# Recognition of Peptide Deformylase by a Nanobody

An exposed protein surface that mixes hydrophobic side chains, both signs of charge and free backbone groups asks a partner to match several kinds of chemistry at once. Bacterial peptide deformylase, which removes the formyl group from newly made proteins, presented such a site to a nanobody. All structures and binding effects described here came from computer prediction, not measurement.

Target sequence: MAILPICKYPDPVLAEKCAEIDRVDDELRRLAQDMIDTMYDAPGVGLAAPQVGRAIRMVVVDTAEDDKRGTPMVLINPRVVAKRGQLVWDEACLSVPDYRADVVRASEVVVEAGDLEGNDLRIEAEGLTAVCLQHEIDHLDGVLFLDHISSLKRAMYRKRRLKQLRRDGQ

Starting nanobody: QVQLQESGGGLVQAGGSLRLSCVASGRIGSIALGVWFRQAPGKERKFVAAITRSATNYAESVKGRFTISRDNAKNTVHLQMNSLKPEDTAVYYCHSGFEGSSQYYWGKGTQVTVSS

Predicted starting complex, target first:
Amino acid sequence: MAILPICKYPDPVLAEKCAEIDRVDDELRRLAQDMIDTMYDAPGVGLAAPQVGRAIRMVVVDTAEDDKRGTPMVLINPRVVAKRGQLVWDEACLSVPDYRADVVRASEVVVEAGDLEGNDLRIEAEGLTAVCLQHEIDHLDGVLFLDHISSLKRAMYRKRRLKQLRRDGQ
Amino acid sequence: QVQLQESGGGLVQAGGSLRLSCVASGRIGSIALGVWFRQAPGKERKFVAAITRSATNYAESVKGRFTISRDNAKNTVHLQMNSLKPEDTAVYYCHSGFEGSSQYYWGKGTQVTVSS
């Protein structure tokens, strides 16, 4: 069990298109558990492997409230296979410090994925879970929620973030 | 630190109304997200309503009866609950996020009991 460092914008790993996972081994299972522990510690409702420096196609999601530990989903090679409807939701990201924005997402999605035991999963989601799945799967394609807002807002955030990093000696 | 405090719950007859409030305190920005959830005994916590900068969203079971709103000057999110039914009986929790932060916060809940 480890709490992993979370990569922050504009770290290049967050812009990478992540590699498919061919085999679930014990190293991957340990990474999945470390990602789950990191998500809960942050806290967050989702975390993608590139956010912890690993450019592979794995995400963890638990949209239950913090005072109830739910059953987290570990999704291997997830993809959105159907989208329906629209929902405007306020999004924030562990990898995008001190920022949040309204983002338009599909209100309902169907996600296909593998699990850690090699089973095929089909997940029909709506509401917050649908938003979270789309958010986390975007990370696997190097897409941040910043890429869904206006270019002006994104440029303003980038300028502010870079100024903050210079001030902090980075 | 940031704390959310719900109020306005209580006992009400079916068909009646209640207005819930969730007041945020601490060093916070404007409300970016206000959400109400509810949890009936022995059931999972379920989404009720949300308000963002530009949109409101409602669970199908409360559409037309409940109205979410916010007062940014008071850092308060409200839930106006009309035409209450016994199945609306639950603990109601607020859940909020604020400008300038990536954190989300939960309140401790307020009991709503609708008698037939």

Residues were numbered sequentially along each chain, without an antibody scheme. In the starting model, the nanobody's CDR1 and CDR2 loops and nearby framework met target strands bearing Trp89, Asp90 and Asp102, while CDR3 lay along the target loop containing Arg100. Each mutant was made from, and compared with, the best design so far, called the template.

1. The first mutant combined V35T, T52Y and S54F. Binder Val35 and Thr52 had rested against target Trp89, and binder Thr52 and Ser54 had hydrogen-bonded to target Asp102. The replacements were predicted to diminish binding greatly and were dropped. No reliable structure emerged. Two new rings may have crowded the site while removing well-placed hydroxyls, but the three effects could not be separated.

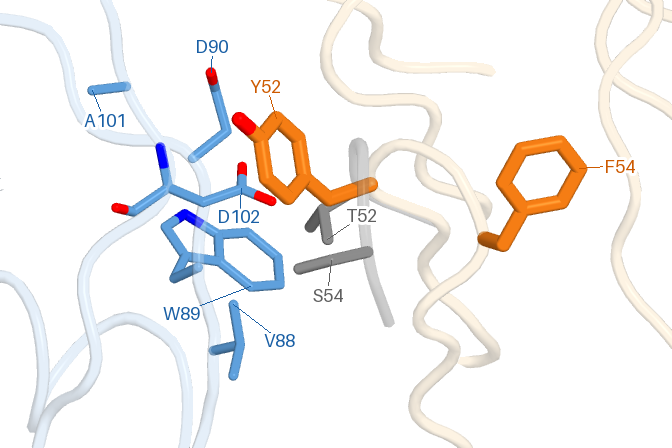
T52Y and S54F laid onto the template's pose near target Trp89 and Asp102, with old side chains gray, new ones orange and target residues blue. In every panel, a dashed line is a polar contact in that particular model; only those that persist from model to model count as bonds in the text.

2. L33R changed a CDR1 leucine that had touched target Trp89 and Asp90. Predicted binding fell steeply, and the template was kept. The mutant could not be placed with confidence. Although arginine might have paired with the aspartate, the cost of stripping water from a charge at a packed position probably outweighed any attraction.

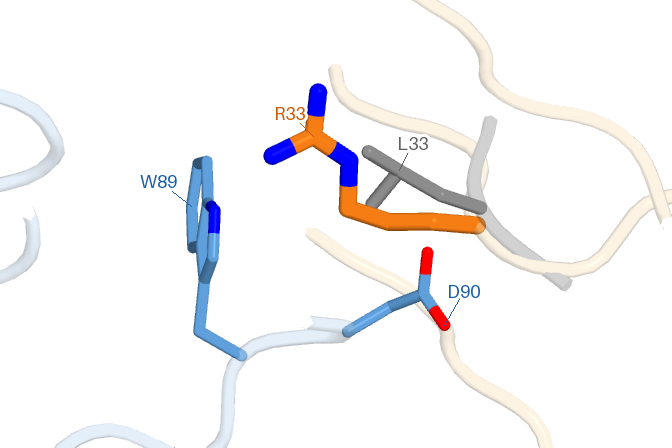
L33R beside target Trp89 and Asp90.

3. S102Q lengthened a CDR3 serine that had only grazed target Ala92, Cys93, Tyr99 and Arg100. Binding was predicted to stay about the same, so serine remained. The glutamine met target Ala92 and hydrogen-bonded to the backbone of Val96 and Tyr99, while binder Tyr104 gained a bond to target Asp90. However, binder Ala32, Arg53 and Gln103 each lost a contact with target Arg100, suggesting that gains and losses cancelled.

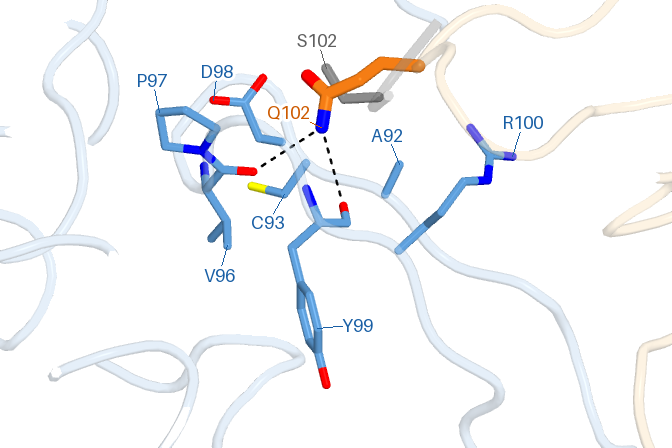
S102Q with target Ala92, Cys93 and Val96 through Arg100.

4. R53H replaced a CDR2 arginine that had formed salt bridges with target Asp90 and Asp102 and bonded to the backbone of target Arg100, despite their like charges. The replacement was predicted to diminish binding and was not adopted. Its pose was uncertain, but histidine, shorter and mostly neutral, was probably unable to bridge the two carboxylates.

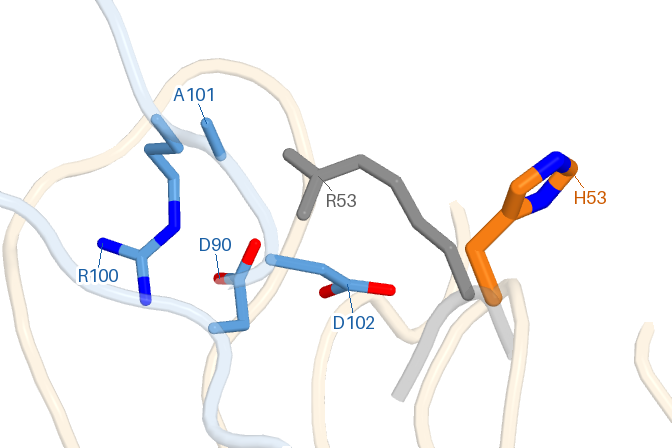
R53H among target Asp90, Arg100, Ala101 and Asp102.

5. R53I was paired with S101D. The arginine had bridged the two target aspartates, and binder Ser101 had bonded through its backbone to target Arg100. A large loss of binding was predicted, leaving the template unchanged. No dependable model resulted. Isoleucine could not form salt bridges, a plausible cause, though the added aspartate may also have contributed.

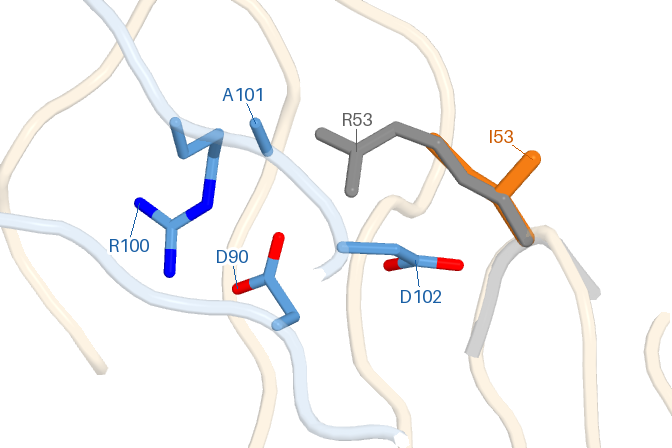
R53I laid onto the template's pose near target Asp90, Arg100 and Asp102.

6. This mutant carried L33T and N57H. The leucine had contacted target Trp89 and Asp90, while the CDR2 asparagine had touched target Leu87 and bonded to the backbone of Val88. The pair was predicted to diminish binding sharply and was set aside. With the pose unresolved, reduced hydrophobic cover and a disturbed hydrogen bond were both possible explanations.

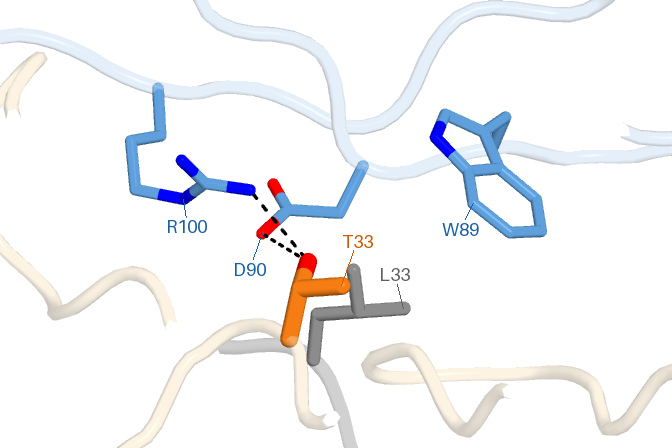
L33T near target Trp89, Asp90 and Arg100.

7. L33F exchanged the same leucine, beside target Trp89 and Asp90, for an aromatic residue. It was predicted to boost binding greatly, and the mutant became the template. Binder Phe33 lay against target Asp90 but no longer against Trp89, and binder Arg53 and Tyr104 ceased to press on target Arg100. These contacts did not explain the gain. A broad nonpolar ring may simply have fitted better than leucine, arginine or threonine.

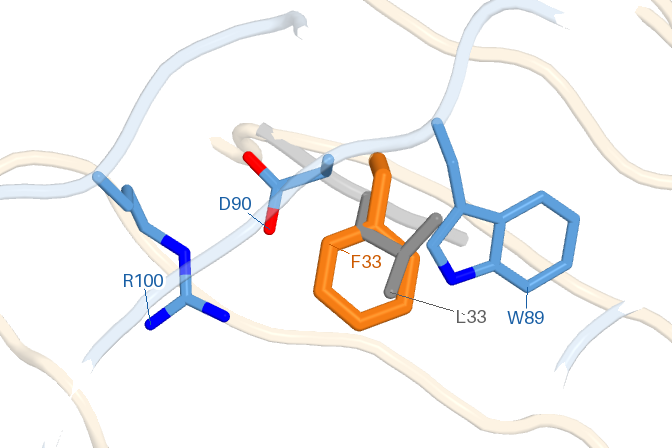
L33F near target Trp89, Asp90 and Arg100.

8. G97Y added a ring at a CDR3 glycine that had made only glancing contact with target Arg100. Against the new template, computed binding dropped severely, so glycine stayed. The complex was not confidently modelled. Tyrosine may have lacked room, or the loop may have needed a backbone shape that glycine adopts more easily.

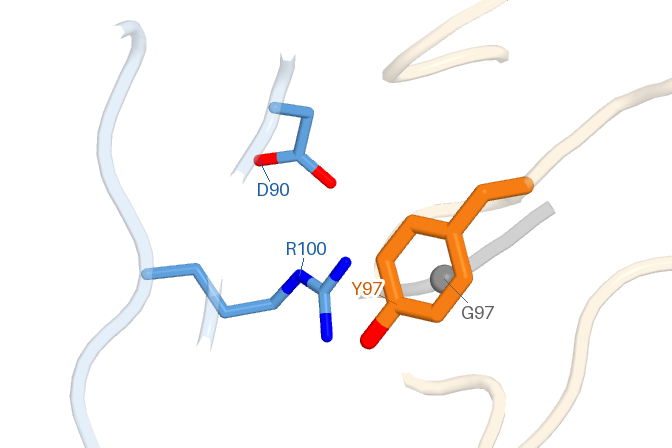
G97Y with target Asp90 and Arg100.

9. T52A and N57E both altered CDR2. The threonine had touched target Trp89 and bonded to Asp102, and the asparagine had bonded to the backbone of target Val88. Together they were predicted to diminish binding strongly, and neither was kept. No trustworthy pose was obtained. Neither new side chain could ordinarily donate a hydrogen bond, which may have loosened the hold on both strands.

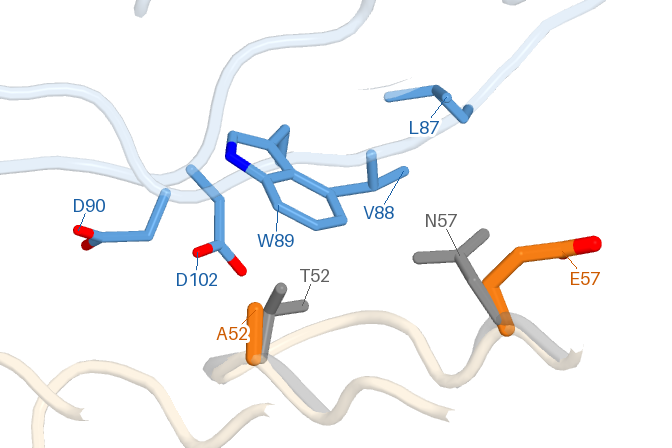
N57E and T52A laid onto the template's pose near target Val88, Trp89 and Asp102.

10. A55G and Q103N each removed one carbon. The CDR2 alanine had leaned on target Val88, and the CDR3 glutamine had bonded through its backbone to target Arg100. The prediction was for much weaker binding, and the template stood. The binding geometry was unsettled. Losing a methyl contact and making CDR2 more flexible could have mattered, but neither replacement was tested alone.

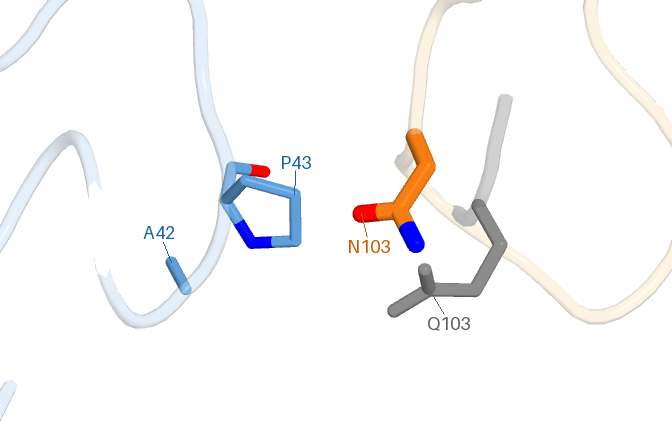
Q103N with target Ala42 and Pro43.

11. G100R and Y104N changed two CDR3 residues. In this template the glycine had just brushed target Asp98, and the tyrosine had only skimmed target Asp90, Ala92 and Arg100. The mutant was predicted to boost binding, and both replacements were carried forward. Binder Asn104 hydrogen-bonded to target Arg100, while the binder's own new Arg100 lay against Arg160 of a target helix. The bond or the added packing may have outweighed the repulsion between neighbouring arginines.

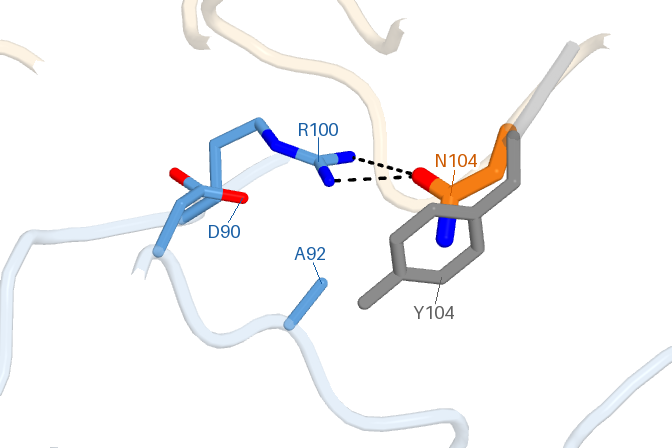
Y104N beside target Asp90, Ala92 and Arg100.

12. S54A was combined with F98I. The serine had bonded to target Asp102 through both side chain and backbone, whereas the CDR3 phenylalanine had scarcely reached target Arg100. Predicted binding was essentially unchanged, and the template was retained. Binder Ala54 kept the backbone bond, and binder Ile98 remained peripheral. The serine hydroxyl thus seemed dispensable, unless the second replacement masked its loss.

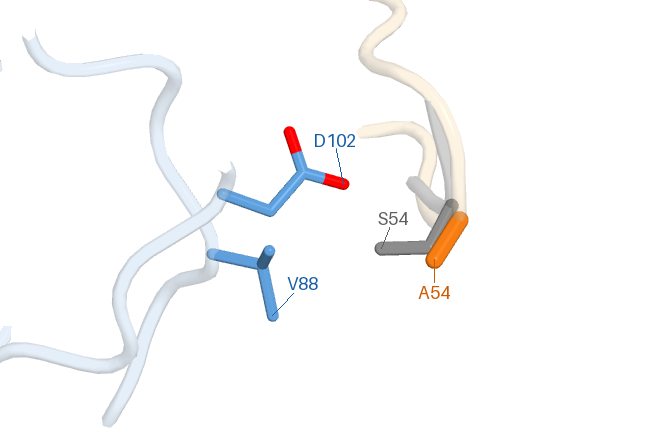
S54A near target Val88 and Asp102.

13. S101W enlarged the CDR3 serine whose backbone had bonded to target Arg100. Tryptophan was predicted to diminish binding and was not taken up. The backbone bond survived, so the contacts gave no clear cause. A small side chain may have better suited the shape of this loop.

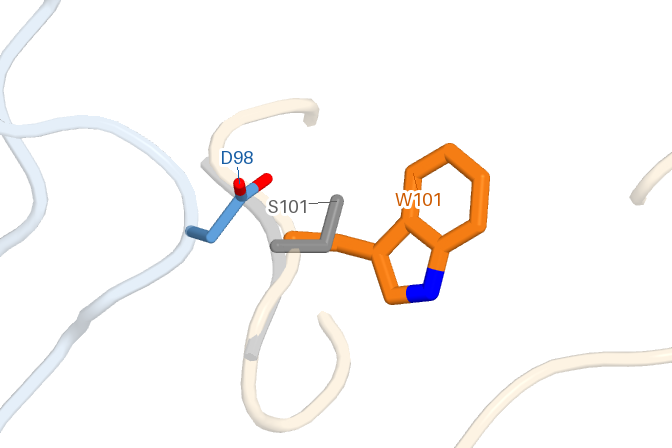
S101W with target Asp98.

14. F98M, S102N and Q103G were made together in CDR3. The phenylalanine had lightly touched target Arg100, the serine had grazed target Ala92, Cys93 and Arg100, and the glutamine backbone had bonded to that same arginine. A boost in binding was predicted, making this the template. Binder Asn102 hydrogen-bonded to the backbone of target Cys93, Val96 and Asp98 and rested on Pro97. Binder Gly103 preserved the backbone bond, and Met98 stayed marginal. The asparagine's network was a plausible source of the gain, although its share was not isolated and glutamine at that position had earlier added bonds without benefit.

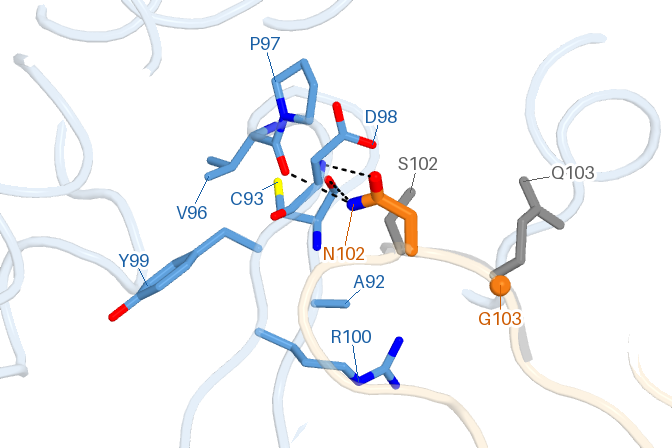
S102N and Q103G with target Cys93, Val96, Pro97, Asp98 and Arg100.

15. S101K and N104Q altered two partners of target Arg100, which the serine had bound through its backbone and the asparagine through its side chain. Modelled binding was greatly diminished, and both replacements were discarded. Binder Lys101 kept the backbone bond, but binder Gln104 lost its hydrogen bond and hardly met the arginine. The longer amide may have been misaligned, and lysine may have added unwelcome bulk or charge.

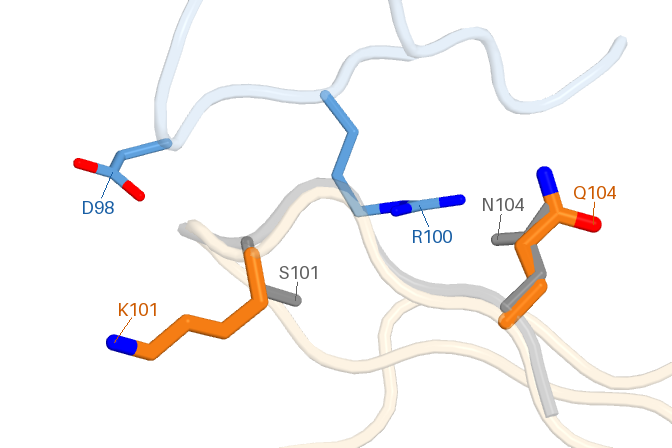
S101K and N104Q near target Asp98 and Arg100.

16. E99Q and S101D moved a negative charge along CDR3. The glutamate had been in slight contact with target Arg100, to which the serine backbone had bonded. This mutant was predicted to diminish binding severely and was passed over. Both local contacts persisted, and binder Thr52 gained contact with target Asp90. Binder Arg53, however, was no longer close to the charge of target Arg100 and lost its packing against target Ala101 and Asp102, hinting that a disturbance had spread to CDR2.

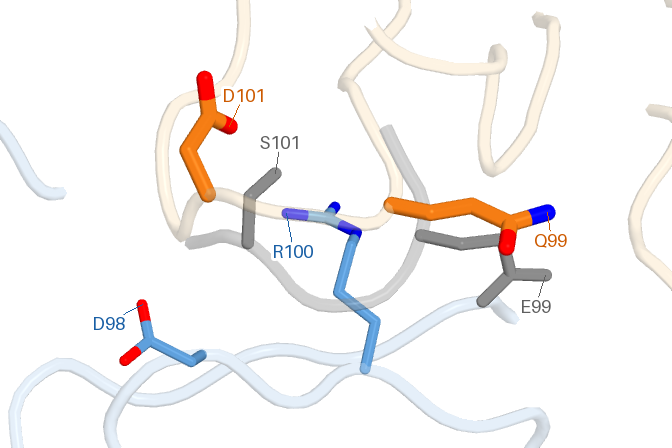
S101D and E99Q near target Asp98 and Arg100.

17. G97D, S101L and N104H changed three neighbours of target Arg100. The glycine had touched it faintly, while the serine backbone and the asparagine had hydrogen-bonded to it. Binding was predicted to fall far below that of the template, which was kept. No credible pose was found, so crowding of CDR3 and loss of the asparagine's bond remained conjectures.

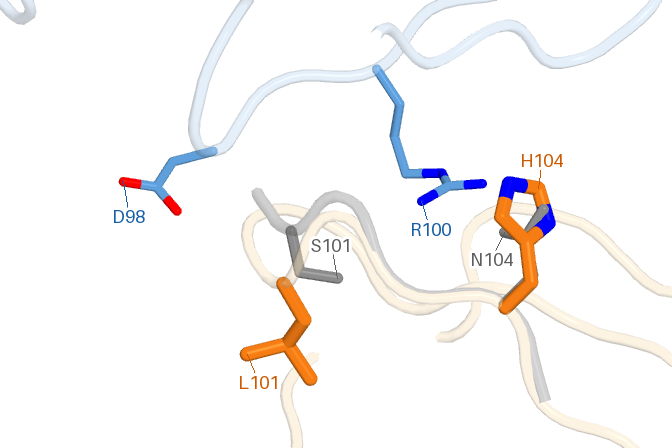
N104H and S101L laid onto the template's pose near target Asp98 and Arg100.

The best design overall was mutant 14, which carried L33F, F98M, G100R, S102N, Q103G and Y104N. Its interface was modelled with confidence, and it was predicted to bind far better than the starting nanobody.

Final sequence: QVQLQESGGGLVQAGGSLRLSCVASGRIGSIAFGVWFRQAPGKERKFVAAITRSATNYAESVKGRFTISRDNAKNTVHLQMNSLKPEDTAVYYCHSGMERSNGNYWGKGTQVTVSS

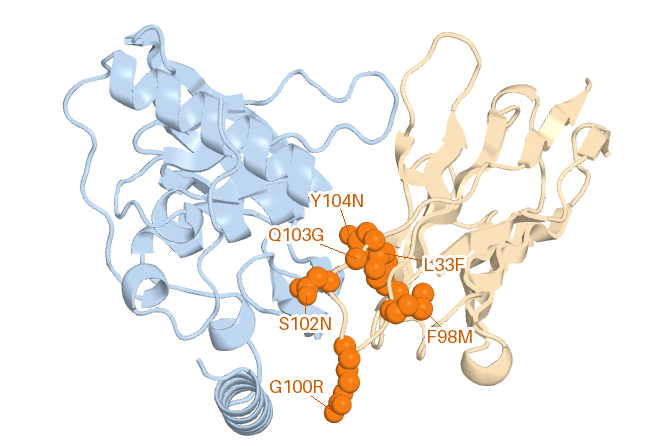
The whole final complex, with the target pale blue, the binder pale orange and side chains that differ from the start as orange spheres.

Along the target's strands, the predictions favored nonpolar packing bordered by hydrogen-bond donors. Phenylalanine at binder position 33, which finally lay against target Asp90 and Arg100, gave the only gain traceable to one replacement. Binder Val35, Phe47, Ala50 and Thr52 covered target Trp89, and binder Ala55 and Asn57 met target Val88. Position 53 favored arginine, long and positive enough to bridge target Asp90 and Asp102, with binder Thr52 and the backbone of position 54 also bonding to the latter.

Along the target's loop, the predictions favored compact CDR3 residues: Gly97, Ser101 and Gly103, with short amides at 102 for the target backbone and at 104 for target Arg100. The preferences at binder positions 102 to 104, like those for binder Met98 and Arg100, rested on combined replacements. The clearest things to avoid in the binder were arginine at 33, loss of arginine at 53, and large rings at 97 or 101. Combined mutants also cautioned against other replacements of Ser101, rings at 52 and 54, and removing the donors at 52 and 57.